Engineer: The target is a DNA binding HTH domain-containing protein from Vibrio.

Target sequence: MIIKTEKIEVTTLHEAMIFFRGNQSQAAIKLAVNRGTLRKYLSNGGKQLVRVHRDEFSEIASLELING

Starting binder: MALVQATIDIIMPLIRLADKTGKISLLYIALKITNSLLEYLKREQAKLKGEKTAKAQEVSDLVDDVELIKQIIEFKIEEAEAAIAAGLPPPHHQ

Predicted complex (target, then binder):
């Protein structure tokens, strides 16, 4: 069995929005949804967990909602 | 819109500092500034009612964004007040 050690970075949707300075258009791009869909996720409380994928420059490349 | 961005640049560090220090007073200050900004933006949005211009869309998006910032601050205040009432340390700081 080959064990791959990969860092999994998880945060809440609200904390991700703090990183984006409240910019829903920018965050929606990273989540691969439109603003309306993001707003719907946020109306569900914003405590949903998201996995953060970073590029080689440590910039956020994408966000992924984690199914509960 | 430079004023709006400058105001957000004041609000966001207050939220981050509140998280780091656990000081709920910083959240109350951030909320007050956010409410003032939201009132200003809603007045600007009303001036553009019925327009389908890029400016009207930009202002509407800013209202949505600032309403979200307000929500986040309110959630953090509720958590901090609940912790204080329970005699617990502030959540998610340091």
């Amino acid at each position: 069995m080959i064990i791959k050690t990969e860092k999994i970075e998880v945060t809440t949707l609200h904390e991700a929005m703090i990183f984006f300075r409240g910019n829903q258009s920018q965050a929606a791009i990273k989540l691969a949804v439109n603003r309306g869909t993001l707003r719907k996720y946020l109306s569900n409380g914003g405590k949903q967990l998201v996995r953060v994928h970073r590029d080689e420059f440590s910039e956020i490349a994408s966000l992924e909602l984690i199914n509960g | 819109m430079a004023l709006v961005q400058a105001t957000i640049d004041i609000i966001m560090p207050l939220i981050r500092l509140a998280d780091k220090t656990g000081k709920i007073s910083l959240l109350y200050i951030a909320l007050k500034i956010t409410n003032s900004l939201l009132e200003y933006l809603k007045r600007e949005q009303a001036k553009l009612k019925g327009e389908k211009t890029a400016k009207a869309q930009e202002v509407s998006d800013l209202v949505d964004d600032v309403e979200l910032i307000k929500q986040i601050i309110e959630f953090k205040i509720e958590e901090a007040e609940a912790a204080i009432a329970a005699g617990l340390p502030p959540p998610h700081h340091q």

Analyst: Every structure here, and every gain, loss or lack of change, is computed rather than measured.

Engineer: What does Asp65Trp do to the starting binder?

Analyst: Predicted affinity is far lower. Asp65, on the binder's third helix, lies against the target's Gly22, Asn23 and Gln24, hydrogen bonds to the Gln24 backbone and forms a salt bridge with Arg35. With tryptophan, the binder has no reliable placement. A bulky, uncharged ring probably cannot replace a small carboxylate there.

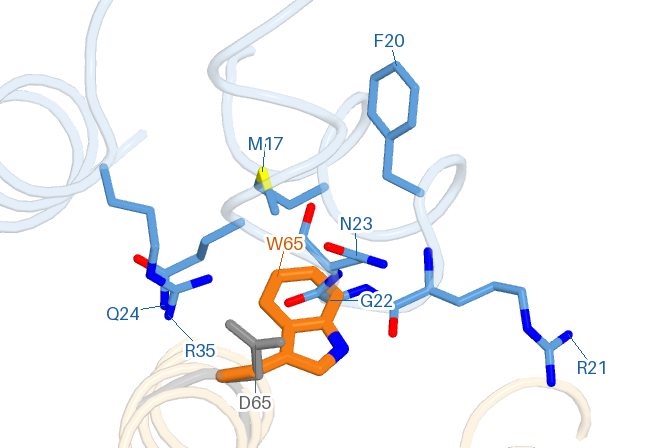
Asp65Trp, laid onto the earlier pose near target Gly22, Asn23, Gln24 and Arg35, with the old side chain gray, the new one orange and target residues blue. Here and below, any dashes link polar atoms that lie close in one sampled model; a bond that most other predictions lack is treated as absent in the text.

Engineer: How about Lys76Ser with Glu79Asp?

Analyst: That design ranks far worse. Farther along the same helix, Lys76 pairs with the target's Glu15, and Glu79 with its Lys47. Serine removes one charge and aspartate shortens the other's reach, so both bridges may suffer. The modelled complex is uncertain, and neither mutation can be singled out.

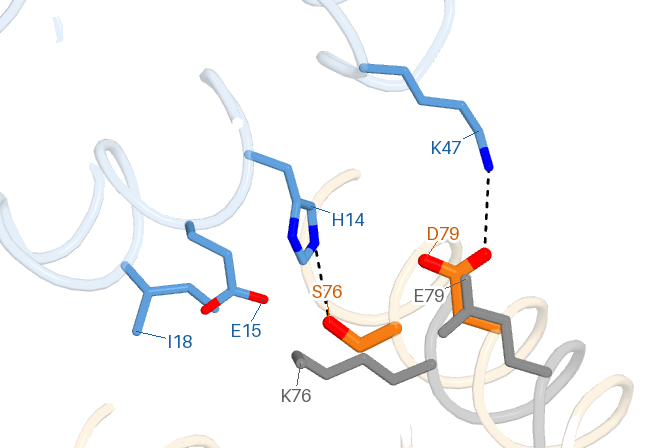
Lys76Ser and Glu79Asp with target His14, Glu15, Ile18 and Lys47.

Engineer: And Lys76Phe by itself?

Analyst: Predicted affinity is much lower, with no dependable binding arrangement. Phenylalanine offers the target's Glu15 no countercharge. Like the serine design, this suggests that position 76 needs its positive charge.

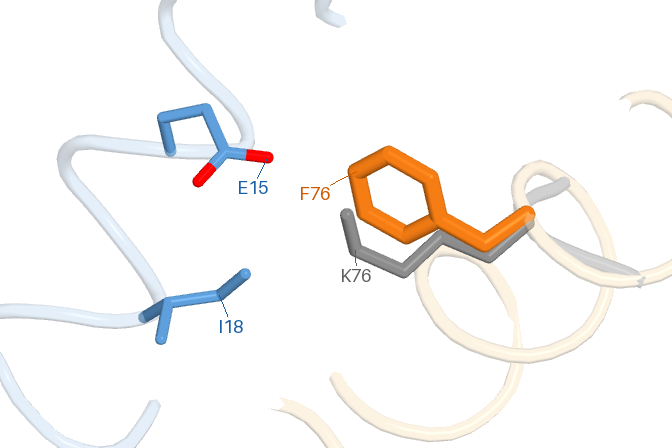
Lys76Phe, laid onto the earlier pose, with target Glu15 and Ile18.

Engineer: What happens with Asp65Ser?

Analyst: It ranks far worse, and the binder's position becomes uncertain. Serine is small and can hydrogen bond, but cannot form a salt bridge with the target's Arg35. Bulk alone therefore seems an incomplete explanation for the tryptophan result.

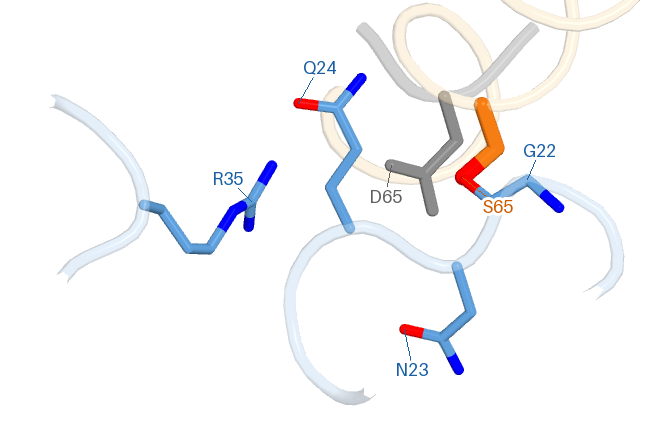
Asp65Ser with target Gly22, Asn23, Gln24 and Arg35.

Engineer: Where does Asp9Trp land?

Analyst: Its predicted affinity is lower. Asp9, on the binder's first helix, forms a salt bridge with Arg21 in a target loop. Tryptophan rests against that arginine instead, as aromatic rings often do, but this apparently does not repay the lost charge pair.

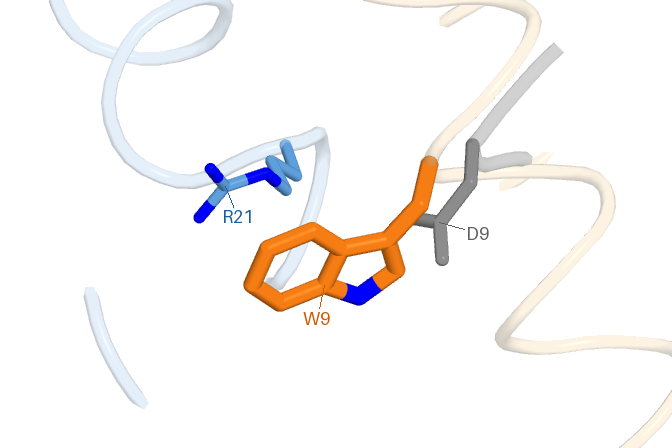
Asp9Trp with target Arg21.

Engineer: Suppose we combine Ile8Asp and Ile72Val.

Analyst: The pair ranks much worse. Ile8, on the first helix, only grazes the target's Arg21, while Ile72, on the third, sits against its His14 and Ile18. No convincing complex emerges. Valine may underfill that patch, or aspartate may unsettle the first helix; the effects cannot be separated.

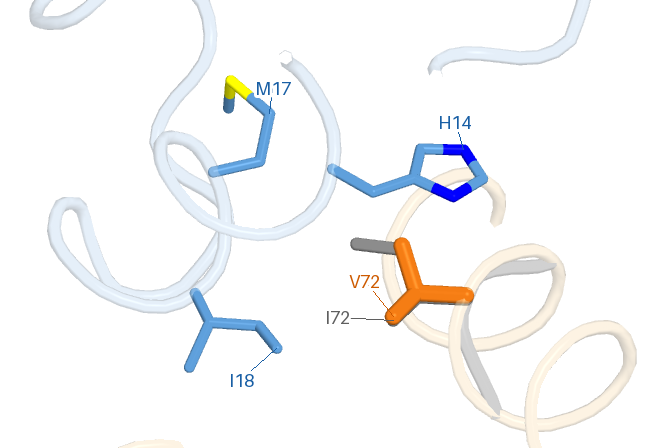
Ile72Val, laid onto the earlier pose, with target His14, Met17 and Ile18.

Engineer: What about Asp9Trp together with Asp65His?

Analyst: Predicted affinity is far lower, and the placement is unreliable. Both mutations remove an acid paired with a target arginine, Arg21 and Arg35 respectively. Asp9Trp alone costs less, so histidine probably adds to the loss, consistent with the other replacements at 65.

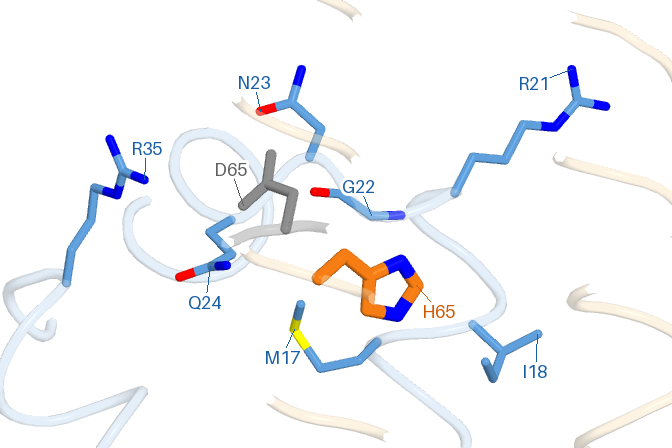
Asp65His with target Gly22, Asn23, Gln24 and Arg35.

Engineer: How do Ile8Val and Ile72Met fare?

Analyst: They rank far worse, leaving the binder without a well-defined position. Both stay hydrophobic, but valine trims the side chain near the target's Arg21, and flexible methionine replaces the branched one against His14 and Ile18. Shape may matter, though either mutation could be responsible.

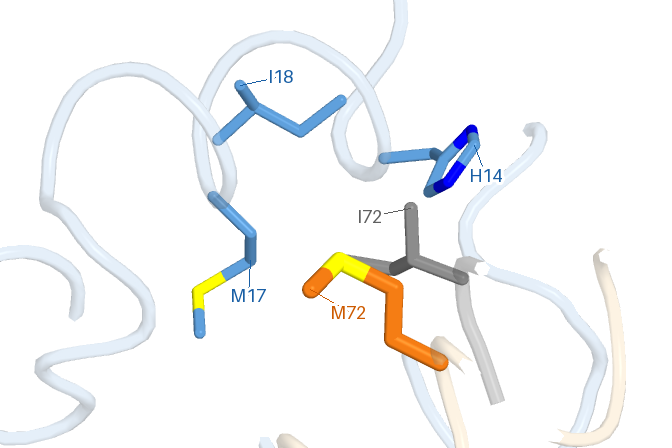
Ile72Met with target His14, Met17 and Ile18.

Engineer: And Ile72Thr plus Phe75His?

Analyst: That gives much lower predicted affinity. The binder's Ile72 and Phe75, a helical turn apart, both lean on the target's His14. Smaller, more polar replacements plausibly weaken that shared packing, but with two changes and no trustworthy complex, their separate costs are unknown.

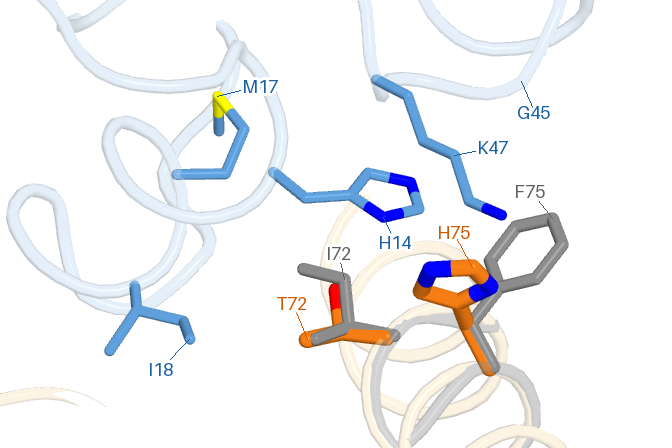
Ile72Thr and Phe75His, laid onto the earlier pose, with target His14, Met17, Ile18 and Lys47.

Engineer: What does Asp9Glu do?

Analyst: It ranks far worse. Glutamate is one carbon longer and still forms the salt bridge with the target's Arg21, so the contacts do not explain the drop. Even tryptophan costs less here, so keeping the charge is evidently not enough.

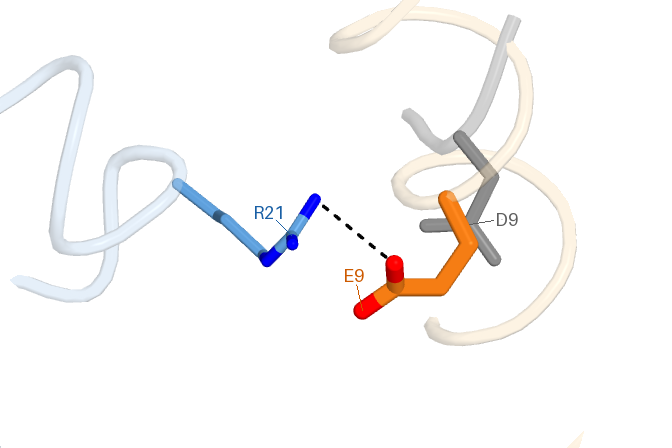
Asp9Glu with target Arg21.

Engineer: What is the result for Ile72Glu?

Analyst: Predicted affinity is far lower, with no credible binding arrangement. This isolates position 72, putting a charge where isoleucine covers the target's His14 and Ile18. Burying a carboxylate against a largely nonpolar patch is likely costly. The starting design remains the running best.

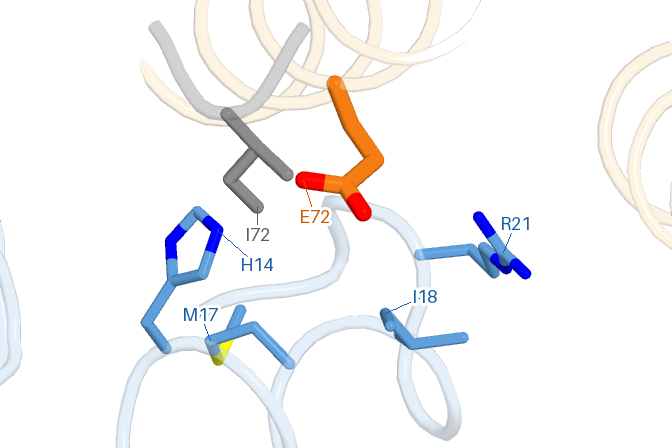
Ile72Glu with target His14, Met17, Ile18 and Arg21.

Engineer: How about Gln45Arg with Asp64Glu?

Analyst: This design ranks better and becomes the running best, so both mutations carry forward. Asp64, on the binder's third helix, has a backbone hydrogen bond with the target's Gln24 and a salt bridge with Arg39. The longer glutamate keeps these and also reaches Arg35. That plausibly explains the gain, since position 45, on the second helix, has no persistent target contact before or after. Still, neither mutation is tested alone.

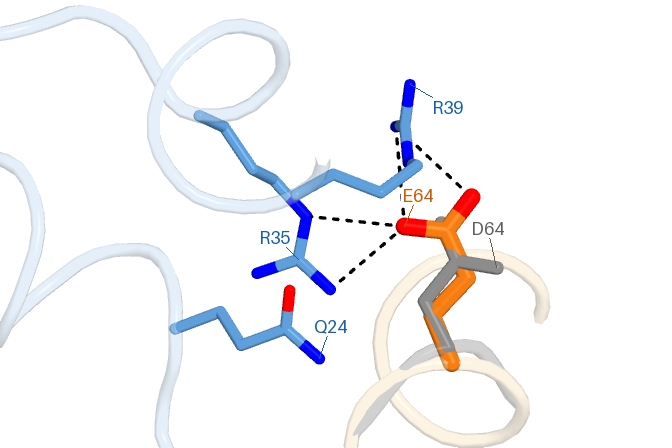
Asp64Glu with target Gln24, Arg35 and Arg39.

Engineer: On that design, what do Ile15Leu and Asp65Glu do?

Analyst: Predicted affinity is much lower than for the running best, and the complex is poorly defined. Ile15, on the first helix, just brushes the target's Ile18. Glutamate at 65 keeps the charge, but its length may spoil the fit against Gly22, Asn23 and Gln24. That would agree with the other results at 65, although leucine could contribute.

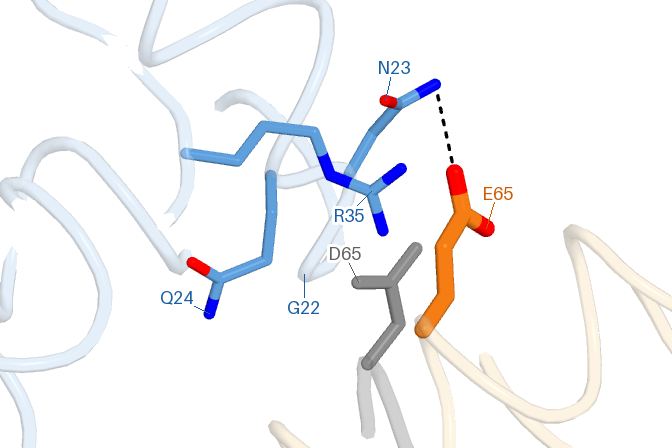
Asp65Glu with target Gly22, Asn23, Gln24 and Arg35.

Engineer: What happens with Met12Ile?

Analyst: Predicted affinity is higher, making this the running best, with Ile12 added to Arg45 and Glu64. Methionine, on the first helix, touches the target's Ile18 and Arg21, while isoleucine packs only against Arg21. A less flexible side chain may be cheaper to hold in place, but the contacts alone do not account for the gain.

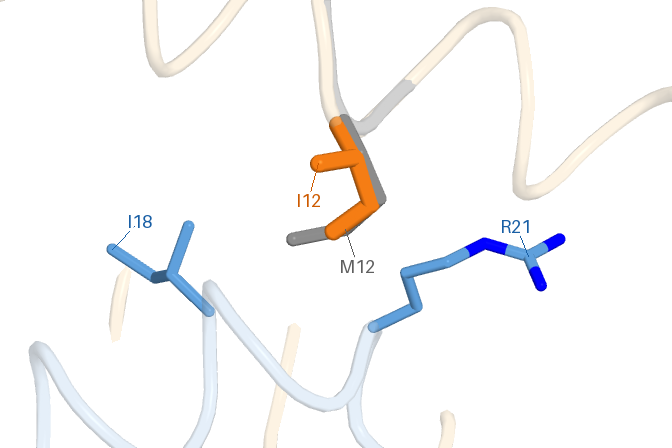
Met12Ile with target Ile18 and Arg21.

Engineer: And Ile69Gly with Glu79Met?

Analyst: They rank far worse than the running best, with no reliable placement. Glycine removes the side chain that covers the target's Gly22 and may loosen the binder's third helix. Methionine gives up the charge that pairs with the target's Lys47. Either loss could matter.

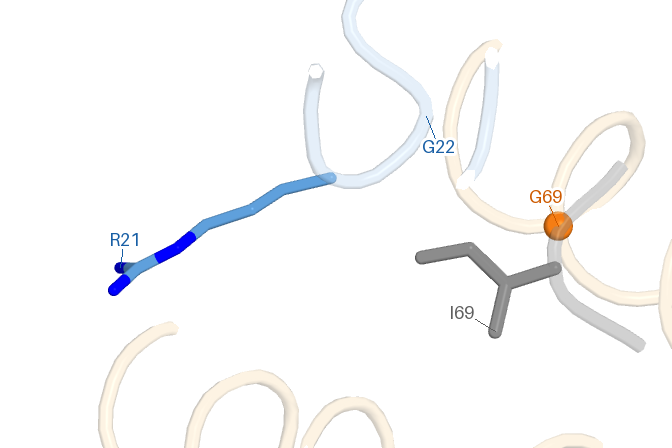
Ile69Gly with target Arg21 and Gly22.

Engineer: How do Glu64Asn and Phe75Asn compare?

Analyst: The design ranks worse than the running best. Asn64 keeps the backbone hydrogen bond with the target's Gln24, but trades the salt bridges to Arg35 and Arg39 for a hydrogen bond to Arg39. Asn75 only skims the target's His14 and Gly45, while the binder's Gln71 now packs against His14. That may partly compensate, but lost charge and lost aromatic packing could both contribute to the decline.

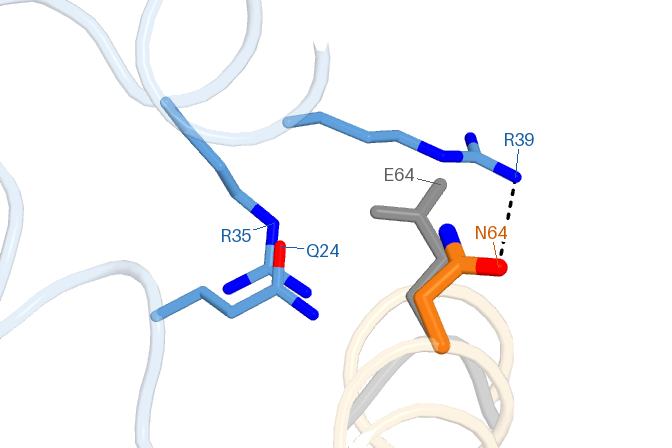
Glu64Asn with target Gln24, Arg35 and Arg39.

Engineer: Which design is best overall?

Analyst: The one carrying Met12Ile, Gln45Arg and Asp64Glu. It ranks far better than the start, and its interface is predicted with confidence.

Final binder: MALVQATIDIIIPLIRLADKTGKISLLYIALKITNSLLEYLKRERAKLKGEKTAKAQEVSDLVEDVELIKQIIEFKIEEAEAAIAAGLPPPHHQ

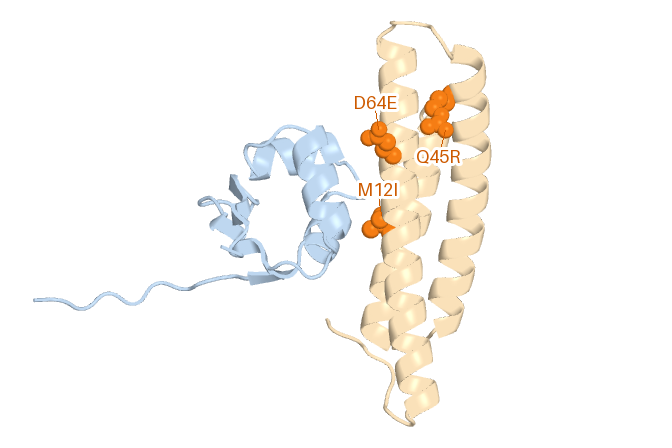
The whole final complex, with the target pale blue, the binder pale orange and side chains that differ from the start as orange spheres.

Engineer: So what does this target want from a binder?

Analyst: The predictions favor a third helix with acids at one end, a hydrophobic middle and matched charges at the other end. The binder's Asp61, Glu64 and Asp65 engage the target's Arg35, with Glu64 also reaching Arg39. Position 65 appears to need a short acid, whereas the longer one seems to suit 64.

In the middle, the binder's Leu68 meets the target's Met17, Gln24 and Leu42, Ile69 covers Gly22, Ile72 sits on His14 and Ile18, and Phe75 leans on His14. Beyond them, the binder's Lys76 and Glu79 pair with the target's Glu15 and Lys47. Asp61 and Leu68 are never varied, and positions 69, 75 and 79 change only alongside others, so their individual importance is less certain.

On the first helix, the predictions favor aspartate at 9 and isoleucine at 12, both against the target's Arg21. They argue against replacing Asp65, putting a negative charge at 72 or removing the positive one at 76. They also warn against assuming a similar side chain is safe, since glutamate at 9 keeps the salt bridge yet has far lower predicted affinity.